The target was the ubiquitin-like protease family profile domain-containing protein from Cuscuta subgen. Cuscuta, possibly a single domain of it.

Target sequence: MTLIPYNTGNHWVLVAIDMAAETIYYLDSLGGIPSKDLEEIMNQGVTINHAQKSKKRLNLKWVRVMCPKQTGGVECGCFVMKYMKDIVSDVNRLK

Starting minibinder sequence: MDFNAEYYKNLSKDEGKLFAFGALGNEANAVKNGKPEEQKAFLEEEIKVLKKVDDKSIKKAIKAIEKIMKDPKKYKKYFKEGMKEILS

Co-folded model of the target and the binder:
């Protein structure tokens, strides 16, 4: 599983990519949805990486993860760090 | 994001490529949708984290990010070139 902190402007989110499940998990402490730019970048990277290893069609899906939400406006980086620690400790928390 | 240095030391080759795509896309997105000066602190922190990682693909991403930071007007060119380098 690949963990990618991503800044959508002035806000940090976490993208978790599970290539075996062909699933991209999106964790946002403000409860938003992935932007079009973020989806395009991640879809391109995942599709190209898959094509180097397999001729089978990739059926990639995005899942918004229920995760702890921040109530203030400035702590998003701390939430991303917490999400990463939790996932490294138990990847099943995404499922 | 210093706590993640241990995570990045153990990346597989494929994980390194995916992370490199994300990091380069993060920089390109900062230029496309905003003023890179307003996001400079976040971008510099990302580069500091990436420089701690001993991964070929991430090193290629850093080179492309540095080119975008020096000449943001050509960010599409450097993004496209950087994506190609990461794949090679």
């Amino acid at each position: 599983m690949t963990l990618i902190p991503y800044n959508t402007g002035n806000h940090w989110v976490l993208v978790a990519i599970d290539m075996a499940a062909e699933t991209i998990y999106y964790l946002d402490s403000l409860g938003g949805i992935p932007s079009k730019d973020l989806e395009e970048i991640m879809n391109q990277g995942v599709t190209i990486n898959h094509a180097q290893k397999s001729k089978k069609r990739l059926n990639l899906k995005w899942v918004r993860v229920m995760c702890p939400k921040q109530t203030g406006g400035v702590e998003c980086g701390c939430f991303v760090m917490k999400y990463m620690k939790d996932i490294v400790s138990d990847v099943n928390r995404l499922k | 994001m210093d706590f993640n240095a241990e995570y990045y030391k153990n990346l597989s080759k494929d994980e390194g490529k995916l992370f490199a795509f994300g990091a380069l896309g993060n920089e390109a997105n900062a230029v496309k949708n905003g003023k890179p000066e307003e996001q400079k602190a976040f971008l510099e922190e990302e580069i500091k984290v990436l420089k701690k990682v001993d991964d070929k693909s991430i090193k290629k991403a850093i080179k492309a990010i540095e080119k975008i930071m020096k000449d943001p007007k050509k960010y599409k060119k450097y993004f496209k070139e950087g994506m190609k380098e990461i794949l090679s």

All structures and binding effects described here were inferred by computation, not observed.

## Candidate 1

F3→Q + N4→I + F21→L was predicted to be equivalent to the parent sequence, the best design so far, and was not kept. In the binder's opening loop, Q3 gave up phenylalanine's packing on target M84, while I4 added target M81. In helix 1, L21 still covered target G45. Gains and losses may have cancelled.

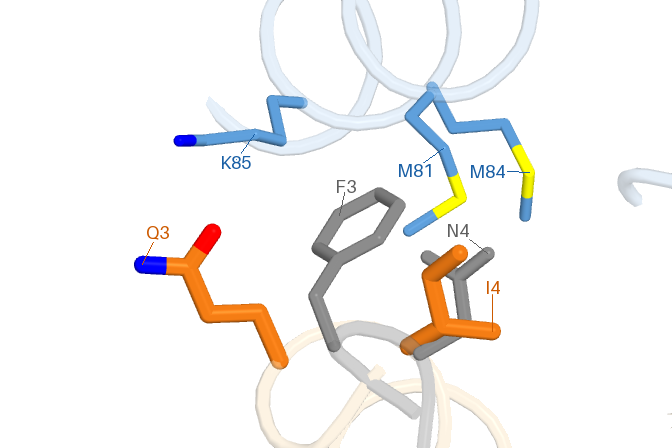
F3→Q + N4→I near target M81, M84 and K85, with old side chains gray, new ones orange and target residues blue. Each close-up shows one of several predicted models, with close polar atoms joined by dashes; the text counts only contacts that most of the models share.

## Candidate 2

All told, the N26→H + Q39→S + F42→N variant was predicted to bind more weakly than the parent. Binder N26 had hydrogen-bonded to the backbone of target N7, and F42, in helix 2, had packed against target N7 and W12. No reliable pose emerged, but losing an aromatic ring beside tryptophan was one plausible cost.

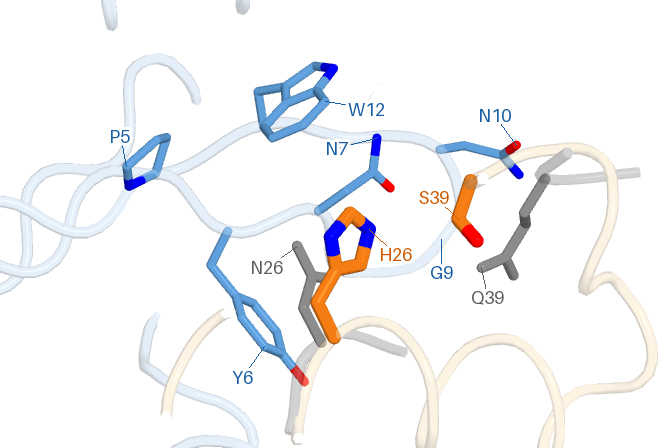
N26→H + Q39→S near target Y6, N7, G9 and N10.

## Candidate 3

The binder with E15→A + L18→I + E38→V was a weaker predicted hit than the parent. Binder E15 had hydrogen-bonded to the backbone of target M1, and L18 had nestled among target T2, I17, M19, V46 and N49. The new placement was uncertain, but alanine cannot make that bond, and isoleucine branches closer to the backbone than leucine.

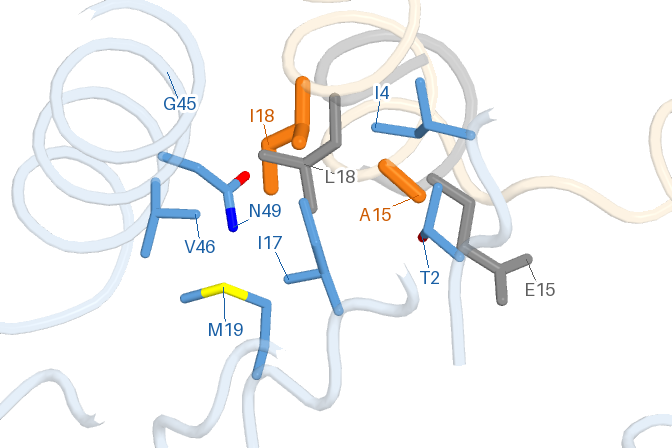
L18→I + E15→A near target T2, I17, M19 and V46.

## Candidate 4

Against the parent, E15→I + K17→M + N26→D was predicted to be worse, with no settled pose. These helix 1 side chains had hydrogen-bonded to target M1, Q52 and N7, respectively. The first two became nonpolar and the third lost its donor group, so the polar anchoring probably suffered.

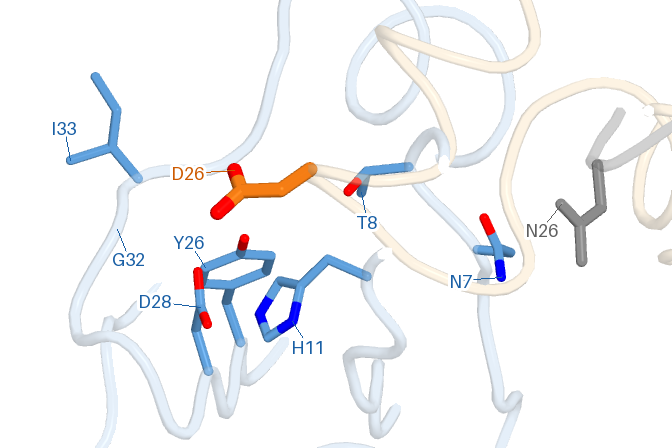
N26→D laid onto the parent's pose, near target N7, T8, H11 and D28.

## Candidate 5

Overall, E15→F + L18→K + K32→Y was expected to weaken binding. It put a charge where binder L18 had met a largely hydrophobic patch, and removed the side chains behind the hydrogen bond to target M1 and the salt bridge to target D37. The complex could not be modelled reliably, and any of these could have contributed.

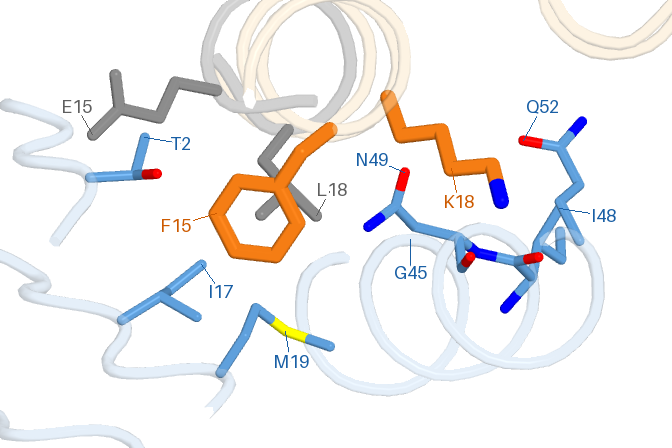
L18→K + E15→F laid onto the parent's pose, near target T2, I17, M19 and N49.

## Candidate 6

With L18→V + F19→M + F21→L, the binder was a weaker predicted hit, and its position was unresolved. Binder F19 had lain along target L3, I4 and P5. All three replacements were hydrophobic but smaller, suggesting that this face of helix 1 needed the right shape as well as nonpolar character.

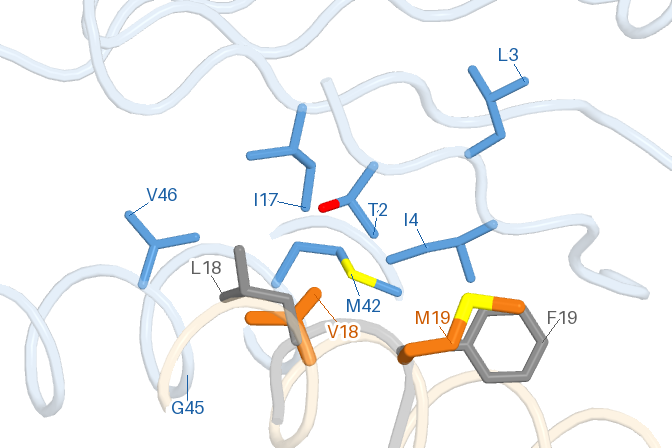
L18→V + F19→M near target T2, L3, I4, I17 and V46.

## Candidate 7

Y7→K was predicted to be worse than the parent. This loop tyrosine had packed on target L3 and hydrogen-bonded to the backbone of target M1 and L3. No dependable pose remained, so in this parent flexible lysine apparently could not stand in for the ring and its hydroxyl.

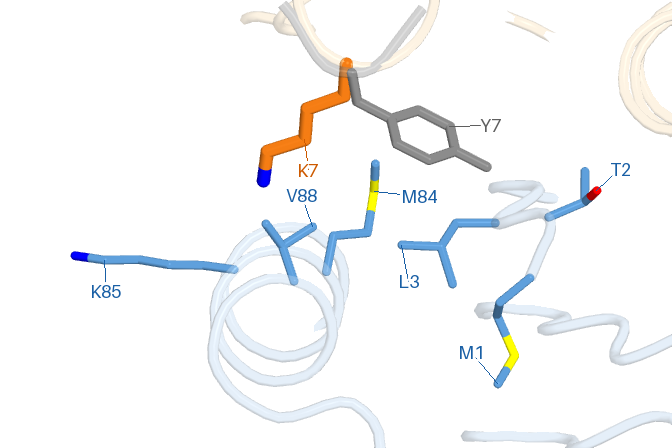
Y7→K near target M1, T2 and L3.

## Candidate 8

Taken together, N10→G + F21→I + Q39→L was predicted to bind more strongly, and became the parent sequence. Binder Q39 had only grazed target G9 and N10, whereas L39 packed on target N7 and W12. I21 still covered target G45, and binder G10 made no lasting contact. Leucine against tryptophan offered a plausible gain, although no substitution was tested alone and binder F19 lost some packing.

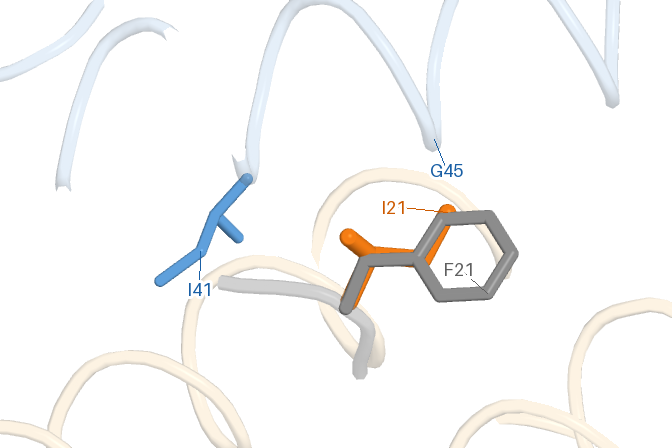
F21→I near target I41 and G45.

## Candidate 9

The binder with L87→V was a weaker predicted hit than the new parent. In helix 4, L87 had packed on target I48 while its backbone bonded to target Q52. The variant's pose was uncertain, but shorter valine may have reached I48 poorly or suited the helix less well.

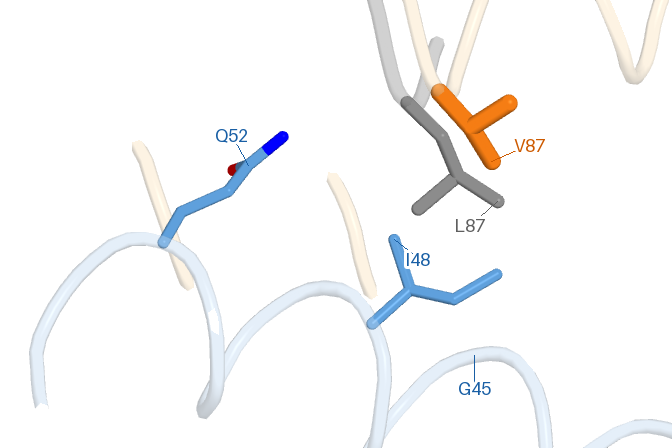
L87→V near target G45, I48 and Q52.

## Candidate 10

Relative to the parent, A23→G + G25→A + N26→Y was predicted to be far worse, with no credible pose. Binder A23 and G25 had only brushed the target, but N26 had hydrogen-bonded to the backbone of target P5 and N7. Bulky tyrosine may have disrupted that fit, and glycine at 23 may have loosened helix 1.

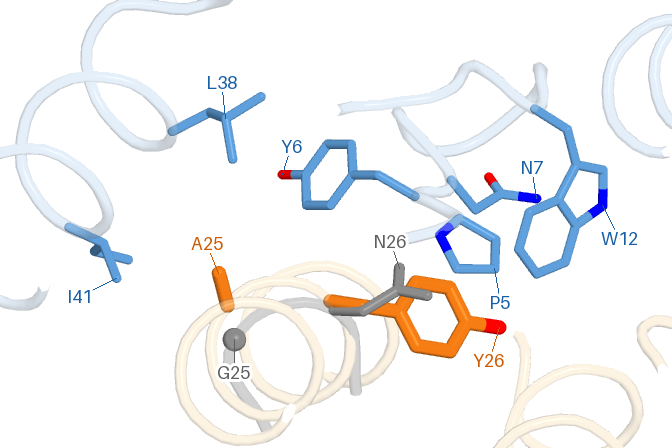
N26→Y + G25→A near target P5, Y6, N7 and I41.

## Candidate 11

Tried on the current parent, Y7→K was predicted to bind far more weakly. The tyrosine had still been holding target M1 and L3, and its removal again left the binder without a reliable placement. This parent apparently also depended on that grip.

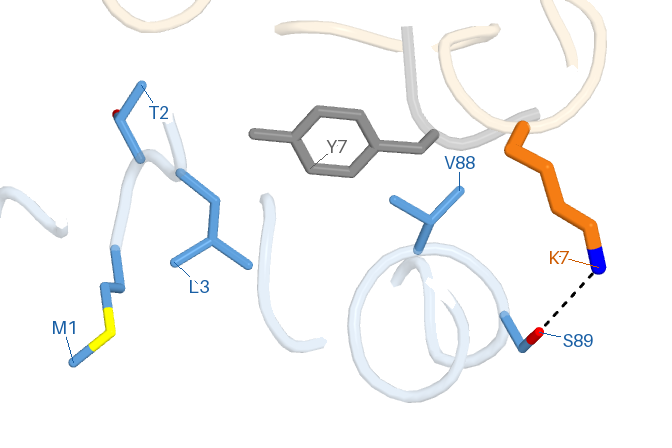
Y7→K near target M1, T2 and L3.

## Candidate 12

The D2→G binder was a weaker predicted hit, with no trustworthy pose. Binder D2 had made only glancing contact with target M81, which did not explain the loss. Glycine might have made the opening loop too flexible.

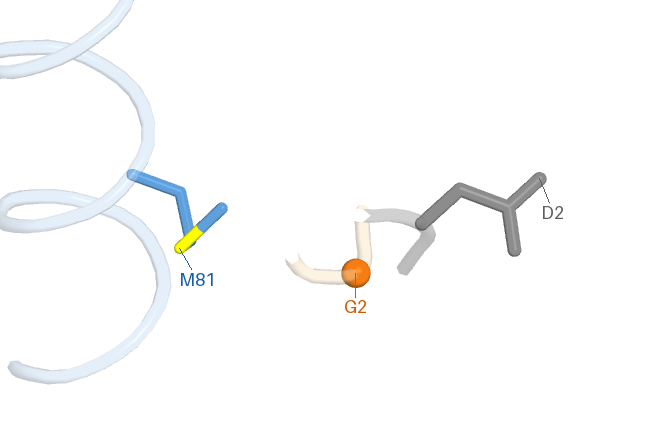
D2→G laid onto the parent's pose, near target M81.

## Candidate 13

G25→A was predicted to be far better than the parent, and was carried forward. Binder G25 had scarcely reached target Y6 and I41, whereas alanine's methyl group packed on I41. Nearby, binder I21 gained packing on target M42 and binder N29 a hydrogen bond to target Y6, though L18 and F19 shed some contacts. Alanine probably filled a small gap and steadied helix 1. Candidate 10's loss therefore more likely arose from the substitutions that accompanied it there.

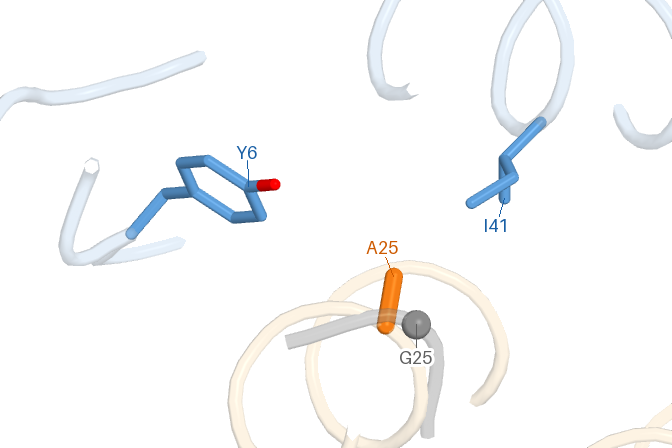
G25→A near target Y6 and I41.

## Candidate 14

All told, the Y7→K + E46→M + K52→Q variant was predicted to bind more strongly, and became the parent sequence. Binder K7 lost tyrosine's contacts, M46 merely skimmed target I4, and binder Q52 made no stable contact. Elsewhere, binder L18 regained target T2, L87 packed on target G45, and the backbone of S88 bonded to target Q52.

The substituted residues' own contacts did not explain the gain. Y7 was evidently dispensable in this setting, perhaps because of A25 or the accompanying substitutions.

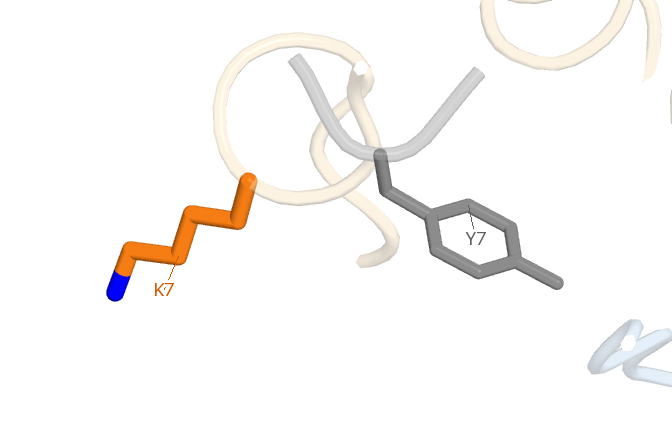
Y7→K with the old binder laid onto the new pose, and no target residue close enough to be drawn.

## Candidate 15

The binder with E15→Q + A28→K + L43→F was a comparable predicted hit, and the parent stayed. Q15 kept the hydrogen bond to the backbone of target M1, suggesting that charge was unnecessary there. K28 formed a salt bridge with target D37, while F43 stayed clear of the target. The bridge brought no net benefit, possibly because binder S88 lost its bond to target Q52.

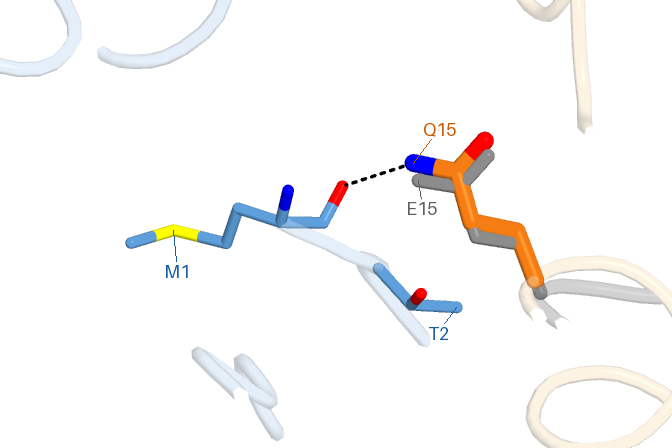
E15→Q near target M1 and T2.

## Candidate 16

Against the parent, M1→V + N26→L + N29→M was predicted to be far worse. Binder M1 had packed among target P5, W12, G77, V80 and M81, while the two asparagines had bonded to the backbone of target P5, N7 and T8. No convincing pose survived. Valine lacks methionine's reach, and neither leucine nor methionine can reproduce an amide's hydrogen bonds.

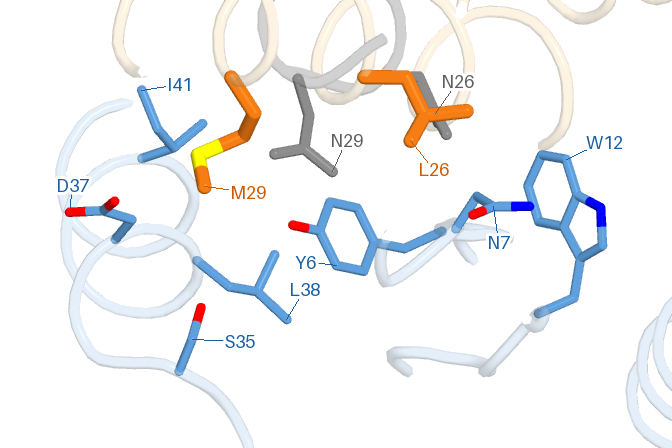
N29→M + N26→L near target Y6, N7, W12 and L38.

## Candidate 17

Altogether, F19→L + A25→V + N29→L was expected to bind far more weakly, and could not be placed reliably. Binder F19 had only light contacts by this stage. Likelier costs were valine crowding target I41, where alanine had fitted, and the loss of binder N29's bonds to the backbone of target N7 and T8.

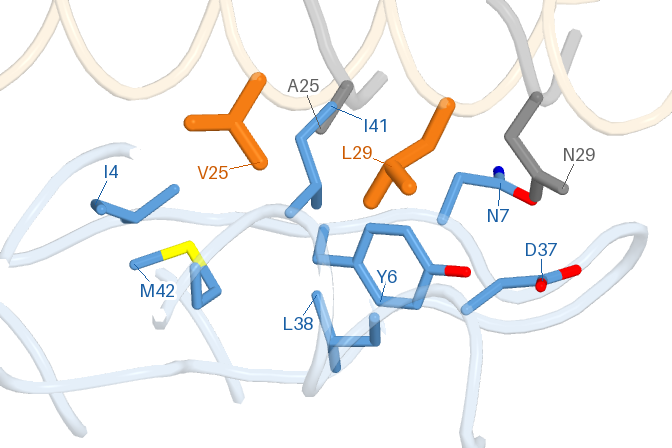
N29→L + A25→V near target Y6, N7, I41 and M42.

## Candidate 18

The Y8→S binder was a weaker predicted hit than the parent. Binder Y8 had packed on target L3 and bonded to its backbone, much as Y7 once had. Serine made no persistent contact, and binder M1 lost its packing on target P5, W12 and V80. The tyrosine probably helped position the whole opening loop.

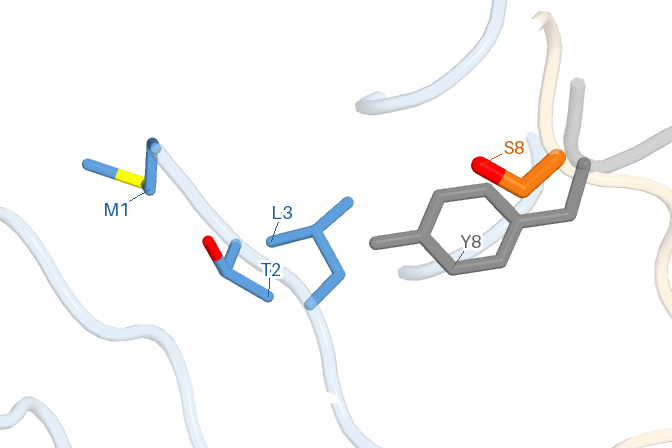
Y8→S near target M1, T2 and L3.

## What the target favored

The best design was candidate 14, carrying Y7→K + N10→G + F21→I + G25→A + Q39→L + E46→M + K52→Q. It was predicted to bind far better than the starting design, with a confidently modelled interface.

Final sequence: MDFNAEKYKGLSKDEGKLFAIGALANEANAVKNGKPEELKAFLEEMIKVLKQVDDKSIKKAIKAIEKIMKDPKKYKKYFKEGMKEILS

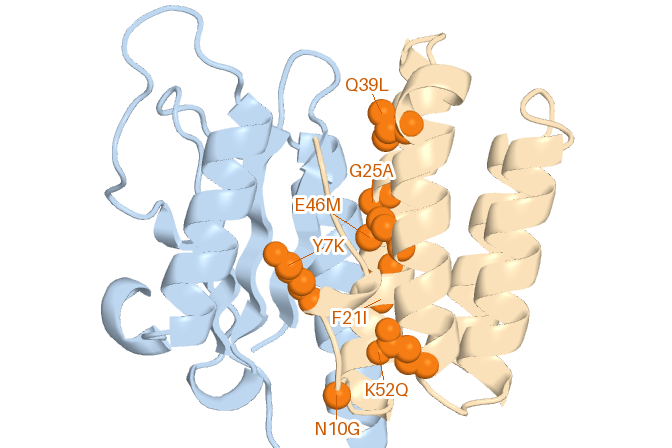
The final complex, with the target pale blue, the binder pale orange and side chains that differ from the start shown as orange spheres.

The predictions favored closely fitted hydrophobic side chains on helix 1: L18 against target I17, M19 and V46, I21 over target M42 and G45, and above all alanine at 25 against target I41. Around target P5 and W12, the favored design used binder M1, F3, L39 and F42. In helix 4, F79 met target I41, and leucine at 87 was preferred to valine beside target I48.

Exposed target backbone appeared to call for polar partners: asparagines at binder 26 and 29 for target P5, N7 and T8, glutamate or glutamine at 15 for target M1, and a loop tyrosine, finally Y8, for target L3. Binder D14 and K32 supplied salt bridges to target K53 and D37.

The predictions argued against trimming Y8 or L87 and against glycine at binder position 2. Replacing L18, N26 or N29, or enlarging A25, also looked unfavorable, though those changes were only tested in combination.